# Reading a nanobody interface with a bacterial FeS cluster biogenesis domain-containing protein

Target sequence: MQTPTVKISKKAKAFIEEKKITDATFDLQELDVAGCCVGVAKEIQTVYRAPADASGYRYFHVDGFHIFVSRKIRILGPLTLTTEGLLWPKRLILDGATVPI

Starting nanobody sequence: EVQLVESGGGLVQAGGSLRLSCAASGFTTYIDSMTWYRQAPGKEREWVAAIYSNGGKFYADSVKGRFTISRDNSKNTVYLQMNSLKPEDTAVYYCNVHVETEYYPDEDYWGQGTQVTVSS

The site combines the target's N-terminus, a loop at Ala52–Ser55, strand residues Tyr57–His61 and Phe68, and loop residues Arg71 and Arg74–Pro78. Numbering runs sequentially along each chain, not by an antibody scheme. All structures and binding changes here are computed predictions, not observations.

Every replacement is in the nanobody. Each variant is compared with the baseline, the best design so far.

## 1. D32Q + Y52G

Is D32Q + Y52G predicted to be neutral for binding? No, it is very detrimental, and the complex cannot be modelled reliably. In the baseline, CDR1 Asp32 forms a salt bridge with target Arg71. CDR2 Tyr52 lies along target Tyr57–Tyr59 and hydrogen-bonds to the backbone of Ala54 and Tyr57. Losing either the charge or the ring could be responsible.

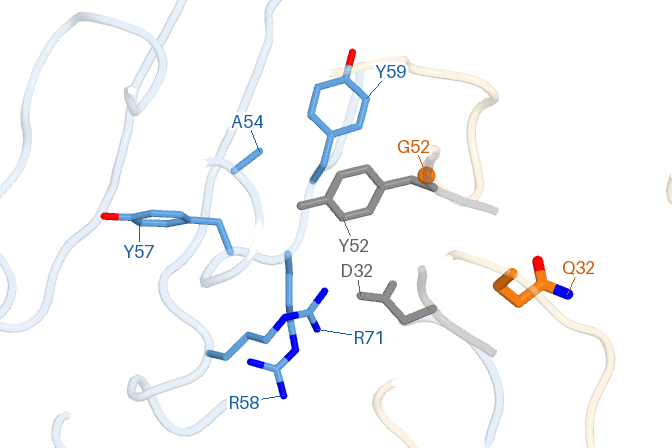
D32Q + Y52G, laid onto the baseline pose near target Ala54, Tyr57–Tyr59 and Arg71, with old side chains gray, new ones orange and target residues blue. Throughout, dashed lines are the polar contacts of just the one model drawn; the description keeps to bonds found in a majority of the models.

## 2. Y30W + F58W

Does predicted binding drop with Y30W + F58W? Yes, steeply, leaving the pose uncertain. CDR1 Tyr30 only grazes target Thr3, whereas CDR2 Phe58 nestles against target Ala54, Tyr59 and Phe68. Tryptophan may overfill that hydrophobic patch, though neither replacement is tested alone.

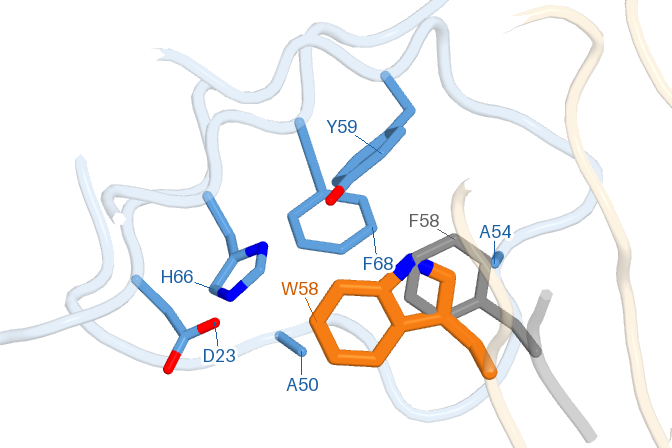
F58W near target Ala54, Tyr59 and Phe68.

## 3. N54S + D106F

Would N54S + D106F be expected to mature affinity? No, it erodes predicted affinity, and no dependable pose emerges. CDR2 Asn54 hydrogen-bonds to the backbone of target Tyr59, which the shorter serine may not reach. CDR3 Asp106 pairs with target Arg58, a salt bridge phenylalanine cannot make.

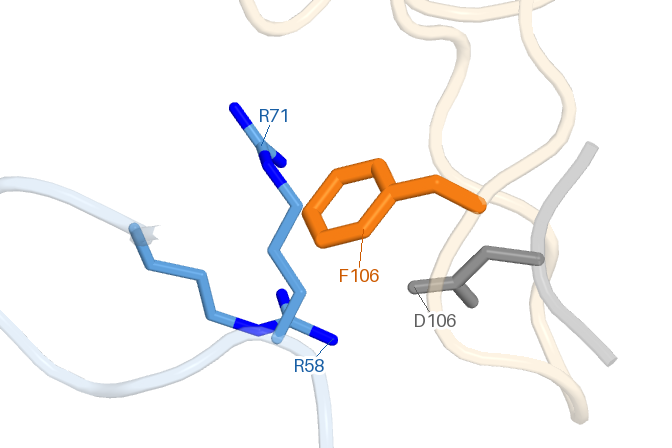
D106F near target Arg58 and Arg71.

## 4. H98W + E100D

Is H98W + E100D a neutral change in predicted binding? Yes, roughly. In CDR3, Trp98 keeps histidine's contact with target Arg71 and adds Arg58, while Asp100 preserves the salt bridge to Arg58. Binder Asp108 gains a bridge to Arg71, but Asp32 and Asp106 lose theirs, so gains and losses may cancel. The baseline stands.

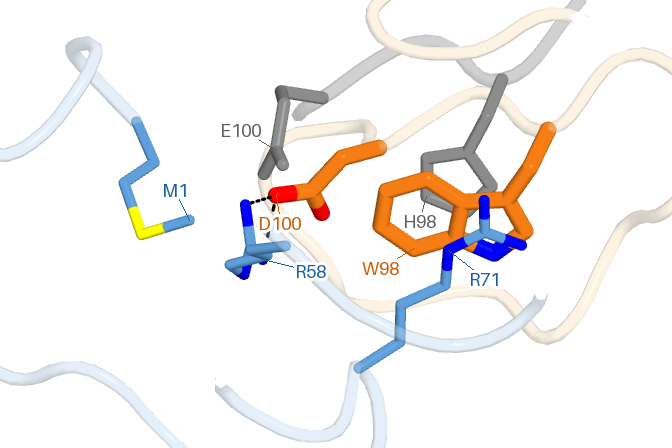
H98W + E100D near target Met1, Arg58 and Arg71.

## 5. Y104T

Judge Y104T: does modelled binding fall? No, it holds about steady. CDR3 Tyr104 rests against target Arg74; threonine merely brushes Arg58, and binder Asp106 loses its salt bridge. The ring apparently contributes little in this setting, and the baseline is kept.

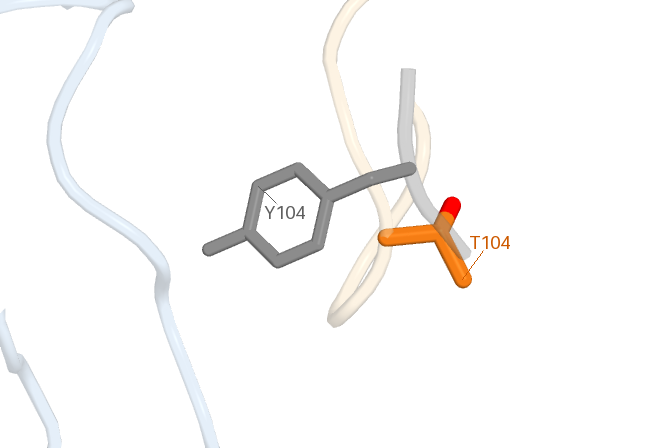
Y104T, with the old binder laid onto the new pose and no target residue near enough to draw.

## 6. G56I

Does G56I count as affinity-maturing in the predictions? No, it is a large setback, with no trustworthy placement of the binder. CDR2 Gly56 lightly touches target Tyr59. A branched side chain may crowd this spot or strain a turn that relies on glycine's flexibility.

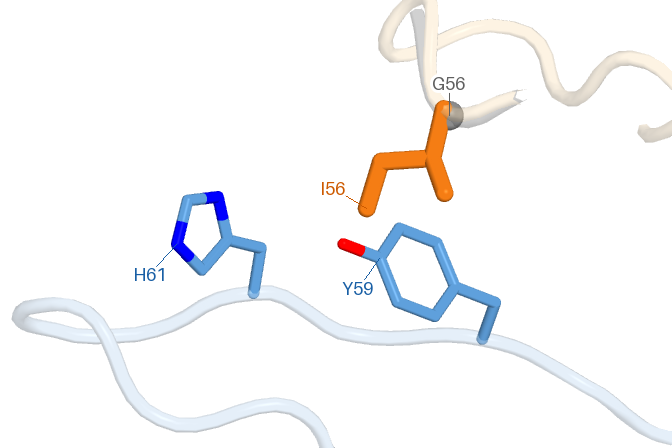
G56I, laid onto the baseline pose near target Tyr59 and His61.

## 7. T29S + H98W + P105E

Is T29S + H98W + P105E neutral for computed binding? No, it is highly beneficial and becomes the baseline. Position 29 in CDR1 still makes no lasting contact, Trp98 meets target Arg71 as histidine did, and CDR3 Glu105 skims target Arg58 where proline had no steady partner.

The main contact gain is at the unchanged binder Tyr104, which now reaches target Pro4, Ile75 and Gly77. Removing the neighbouring proline may let the loop settle differently, but no replacement can take sole credit.

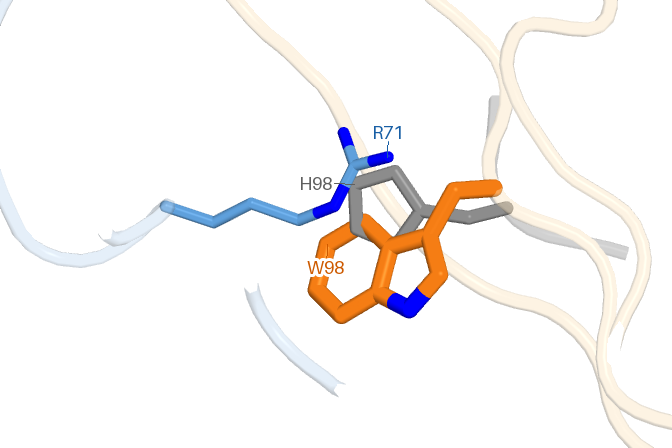
H98W beside target Arg71.

## 8. E100V

Does E100V lower predicted binding? No, binding climbs, and valine is carried forward. Glu100 touches target Pro4 and forms a salt bridge with Arg58; Val100 simply leans against Arg58. Binder Asp106 gains contact with target Arg71, and framework contacts shift around target Ala52 and Ser55. The salt bridge is evidently dispensable, though the contacts do not clearly explain the gain.

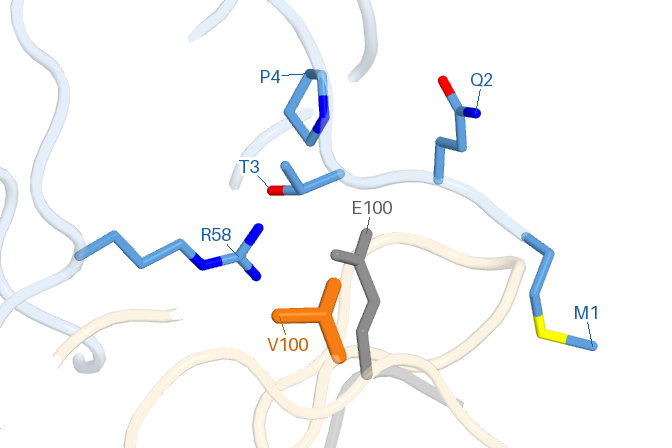
E100V near target Met1–Pro4 and Arg58.

## 9. G56E

Would G56E be predicted to mature affinity? No, it erodes it. Glutamate makes fuller contact with target Tyr59 than glycine does and hydrogen-bonds to His61, but binder Asn54 loses its bond to the Tyr59 backbone. Together with the isoleucine result, this suggests that a side chain here disturbs CDR2.

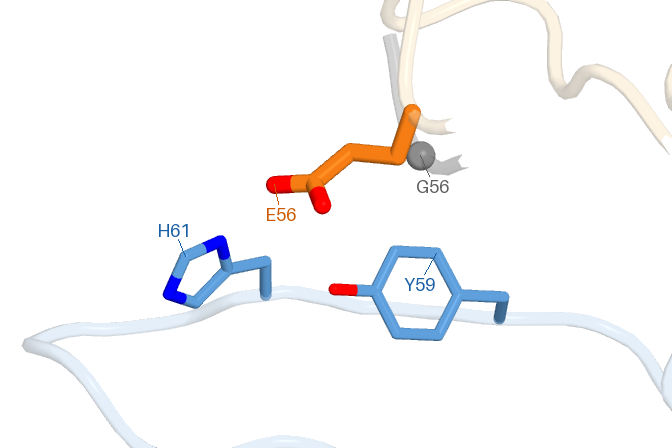
G56E near target Tyr59 and His61.

## 10. Y52L

Is Y52L neutral as far as modelled binding goes? No, it is severely detrimental, and the binding mode becomes unclear. Leucine is hydrophobic, but lacks both the flat ring that lies along target Tyr57–Tyr59 and the hydroxyl for bonding to the target backbone. Hydrophobicity alone seems insufficient.

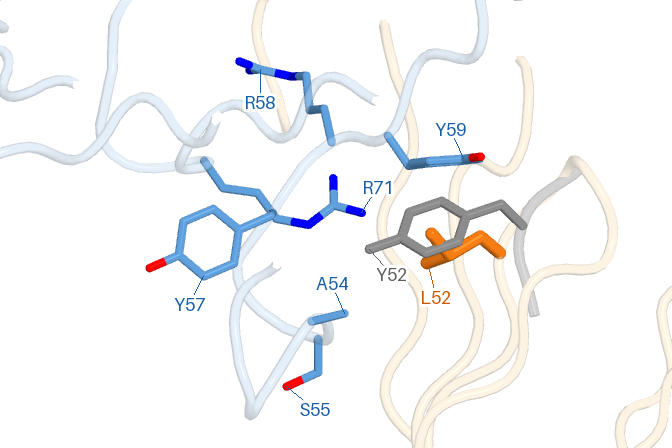
Y52L near target Ala54, Ser55 and Tyr57–Tyr59.

## 11. V100Y + E105Y

Judge V100Y + E105Y: does predicted binding drop? No, it rises, and both tyrosines enter the baseline. Tyr100 keeps valine's contact with target Arg58 and extends to Thr3 and Pro4. Tyr105 trades glutamate's glancing contact with Arg58 for packing and a hydrogen bond with target Arg74.

Tyrosine suits arginine because it offers both a broad face and a polar tip. Binder Tyr30 and Tyr104 also gain target Met1 and Gln2, respectively, although Tyr104 loses a backbone hydrogen bond to Arg58.

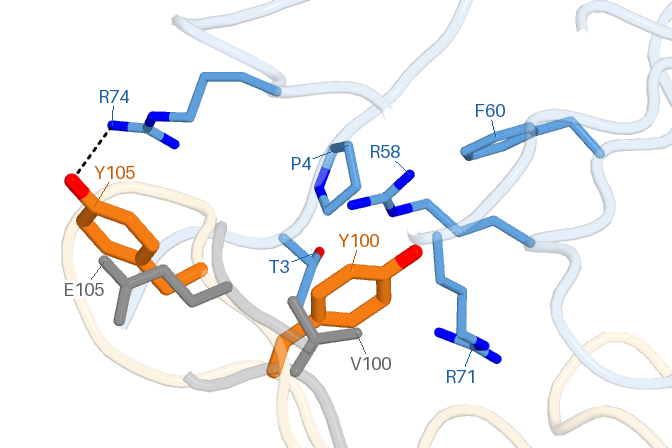
V100Y + E105Y near target Thr3, Pro4, Arg58 and Arg74.

## 12. Y104R

Is Y104R an affinity-maturing change in the model? No, predicted affinity falls sharply. Tyr104 by now spans target Gln2–Pro4 and Ile75–Gly77, whereas arginine finds no steady partner, and binder Tyr105 stops packing against target Arg74. A positive charge probably suits this largely nonpolar, arginine-flanked patch poorly. Unlike in variant 5, the ring has extensive contacts to lose.

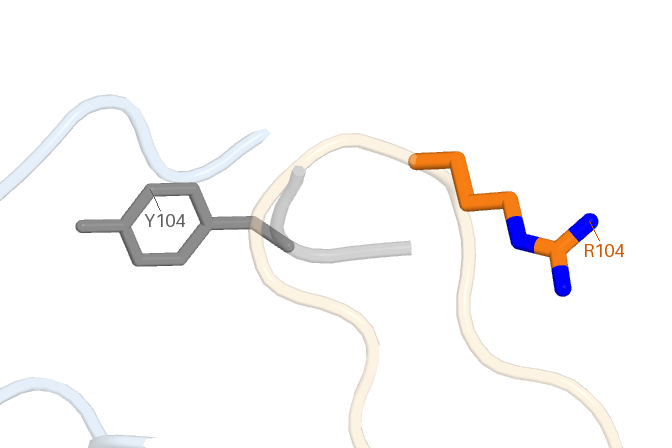
Y104R, with the old binder laid onto the new pose and no target residue within drawing range.

## 13. Y52S + Y104I

Is Y52S + Y104I expected to leave binding unchanged? No, it is strongly detrimental, and the pose is unresolved. Serine keeps a hydroxyl but lacks the reach of Tyr52 along the target strand. Isoleucine offers less surface than Tyr104 to the target's N-terminus and Ile75–Gly77. Either loss could suffice.

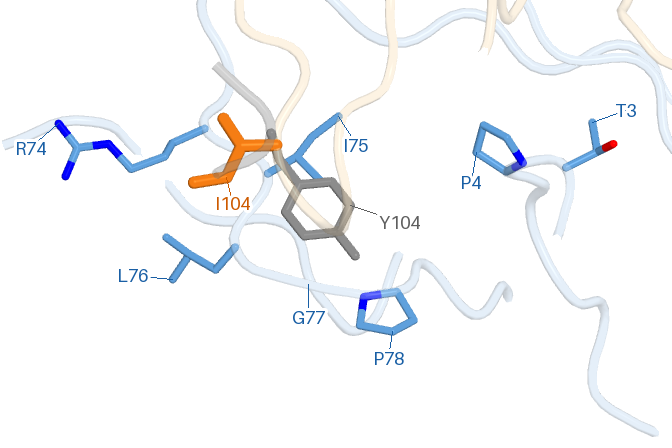
Y104I near target Thr3, Pro4 and Arg74–Pro78.

## 14. S29Q + Y105T

Does computed binding drop with S29Q + Y105T? Yes, by a lot. Gln29 touches target Met1 more fully than serine does, but Thr105 loses tyrosine's hold on target Arg74. Binder Tyr30 also lets go of Met1, and Tyr104 of target Gln2 and Leu76. Tyr105 may help seat its neighbour, though Gln29 could share the blame.

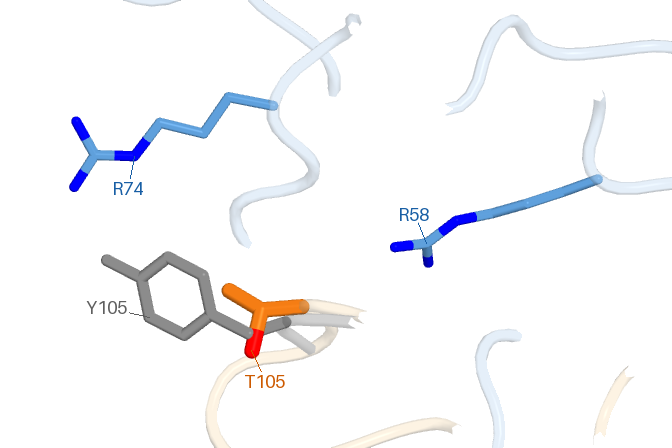
Y105T near target Arg58 and Arg74.

## 15. Y30F + Y52S

Would Y30F + Y52S mature predicted affinity? No, it erodes it heavily, with no reliable complex. Tyr30 contacts target Met1 and Thr3, and phenylalanine removes only its hydroxyl. Losing the Tyr52 ring from the target strand is the likelier cause, given the leucine result.

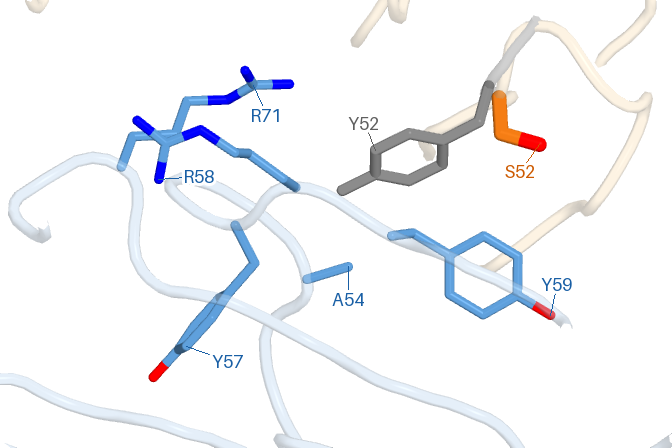
Y52S, laid onto the baseline pose near target Ala54 and Tyr57–Tyr59.

## 16. Y100D

Is Y100D predicted to be neutral? Yes, about neutral, so tyrosine stays. Aspartate gives up target Pro4 but touches Met1, hydrogen-bonds to Thr3 and forms a salt bridge with Arg58. The backbones of binder Thr101 and Tyr103 bond to target Gln2, and binder Asp32 also pairs with Arg58. Polar contacts appear to compensate for the ring.

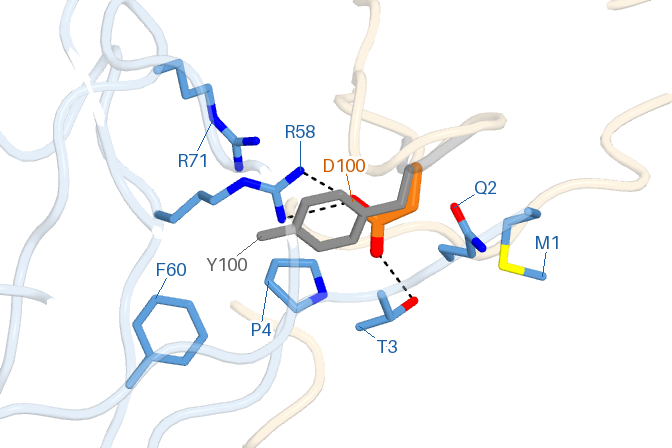
Y100D near target Met1–Pro4 and Arg58.

## 17. F58M + Y104L + D106E

Judge F58M + Y104L + D106E: is binding expected to fall? Yes, drastically, and the binder's position becomes doubtful. Methionine and leucine remove the rings facing target Tyr59 and Phe68, and target Ile75–Gly77, respectively. Glutamate keeps the charge with which Asp106 bridges target Arg58 and Arg71, but alters its reach. The effects cannot be separated.

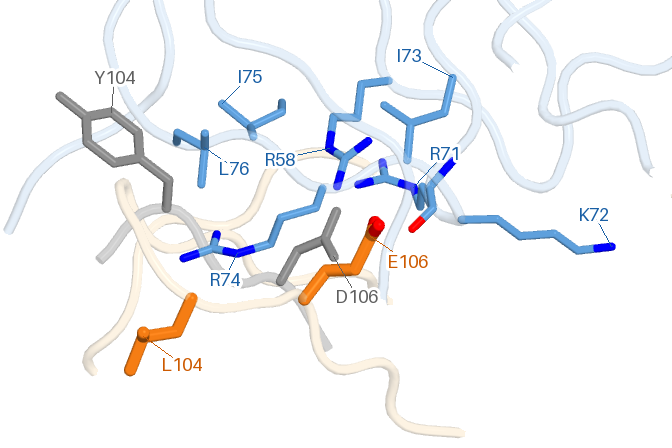
Y104L + D106E, laid onto the baseline pose near target Arg58 and Arg71–Leu76.

## 18. Y100N + Y105M

Does Y100N + Y105M mature affinity in the predictions? No, it weakens it. Asn100 only skims target Gln2, Thr3 and Arg58, having neither tyrosine's surface nor aspartate's charge. Met105 abandons target Arg74 and just brushes Arg58. Binder Tyr104 regains its backbone bond to Arg58, apparently too little to compensate.

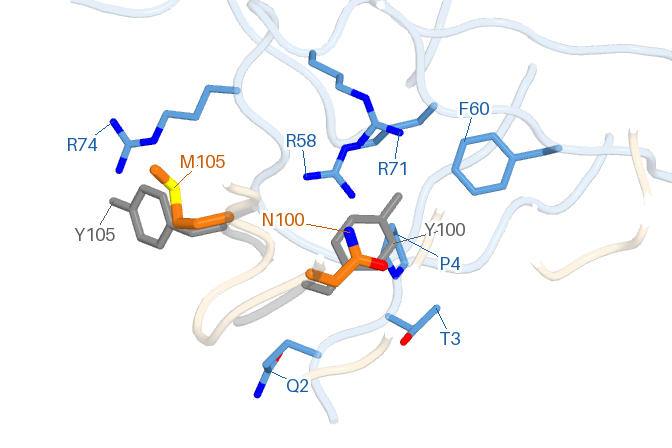
Y100N + Y105M near target Gln2–Pro4, Arg58 and Arg74.

## The resulting design

Variant 11 is the best overall, carrying T29S + H98W + E100Y + P105Y relative to the start. It is predicted to bind far better, with a confidently modelled interface.

Final sequence: EVQLVESGGGLVQAGGSLRLSCAASGFTSYIDSMTWYRQAPGKEREWVAAIYSNGGKFYADSVKGRFTISRDNSKNTVYLQMNSLKPEDTAVYYCNVWVYTEYYYDEDYWGQGTQVTVSS

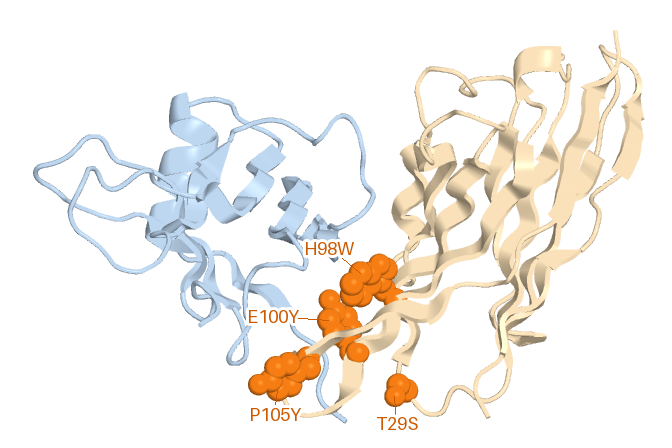
The final complex, with the target pale blue, the binder pale orange and side chains that differ from the start as orange spheres.

## What this target wants from a binder

The predictions favor an intact CDR2: Tyr52 along the target strand, Asn54 bonding to its backbone, glycine at 56, and Phe58 against target Ala54, Tyr59 and Phe68. The evidence is most direct for positions 52 and 56. Framework Tyr37 and Trp47 contact the target's Asp53–Ser55 loop but go untested.

In CDR3, they favor Tyr104 between the target's N-terminus and Ile75–Gly77, with Tyr105 rather than proline beside it, holding target Arg74. Position 100 accepts tyrosine or aspartate about equally. Binder Asp32, Ser33 and Trp98 meet target Arg71, and Asp106 bridges Arg58 and Arg71, though their individual contributions are not isolated.

The predictions argue against shrinking Tyr52, adding bulk at 56, putting arginine at 104, and combinations that strip away the interface's aromatic rings or its aspartates at 32 and 106.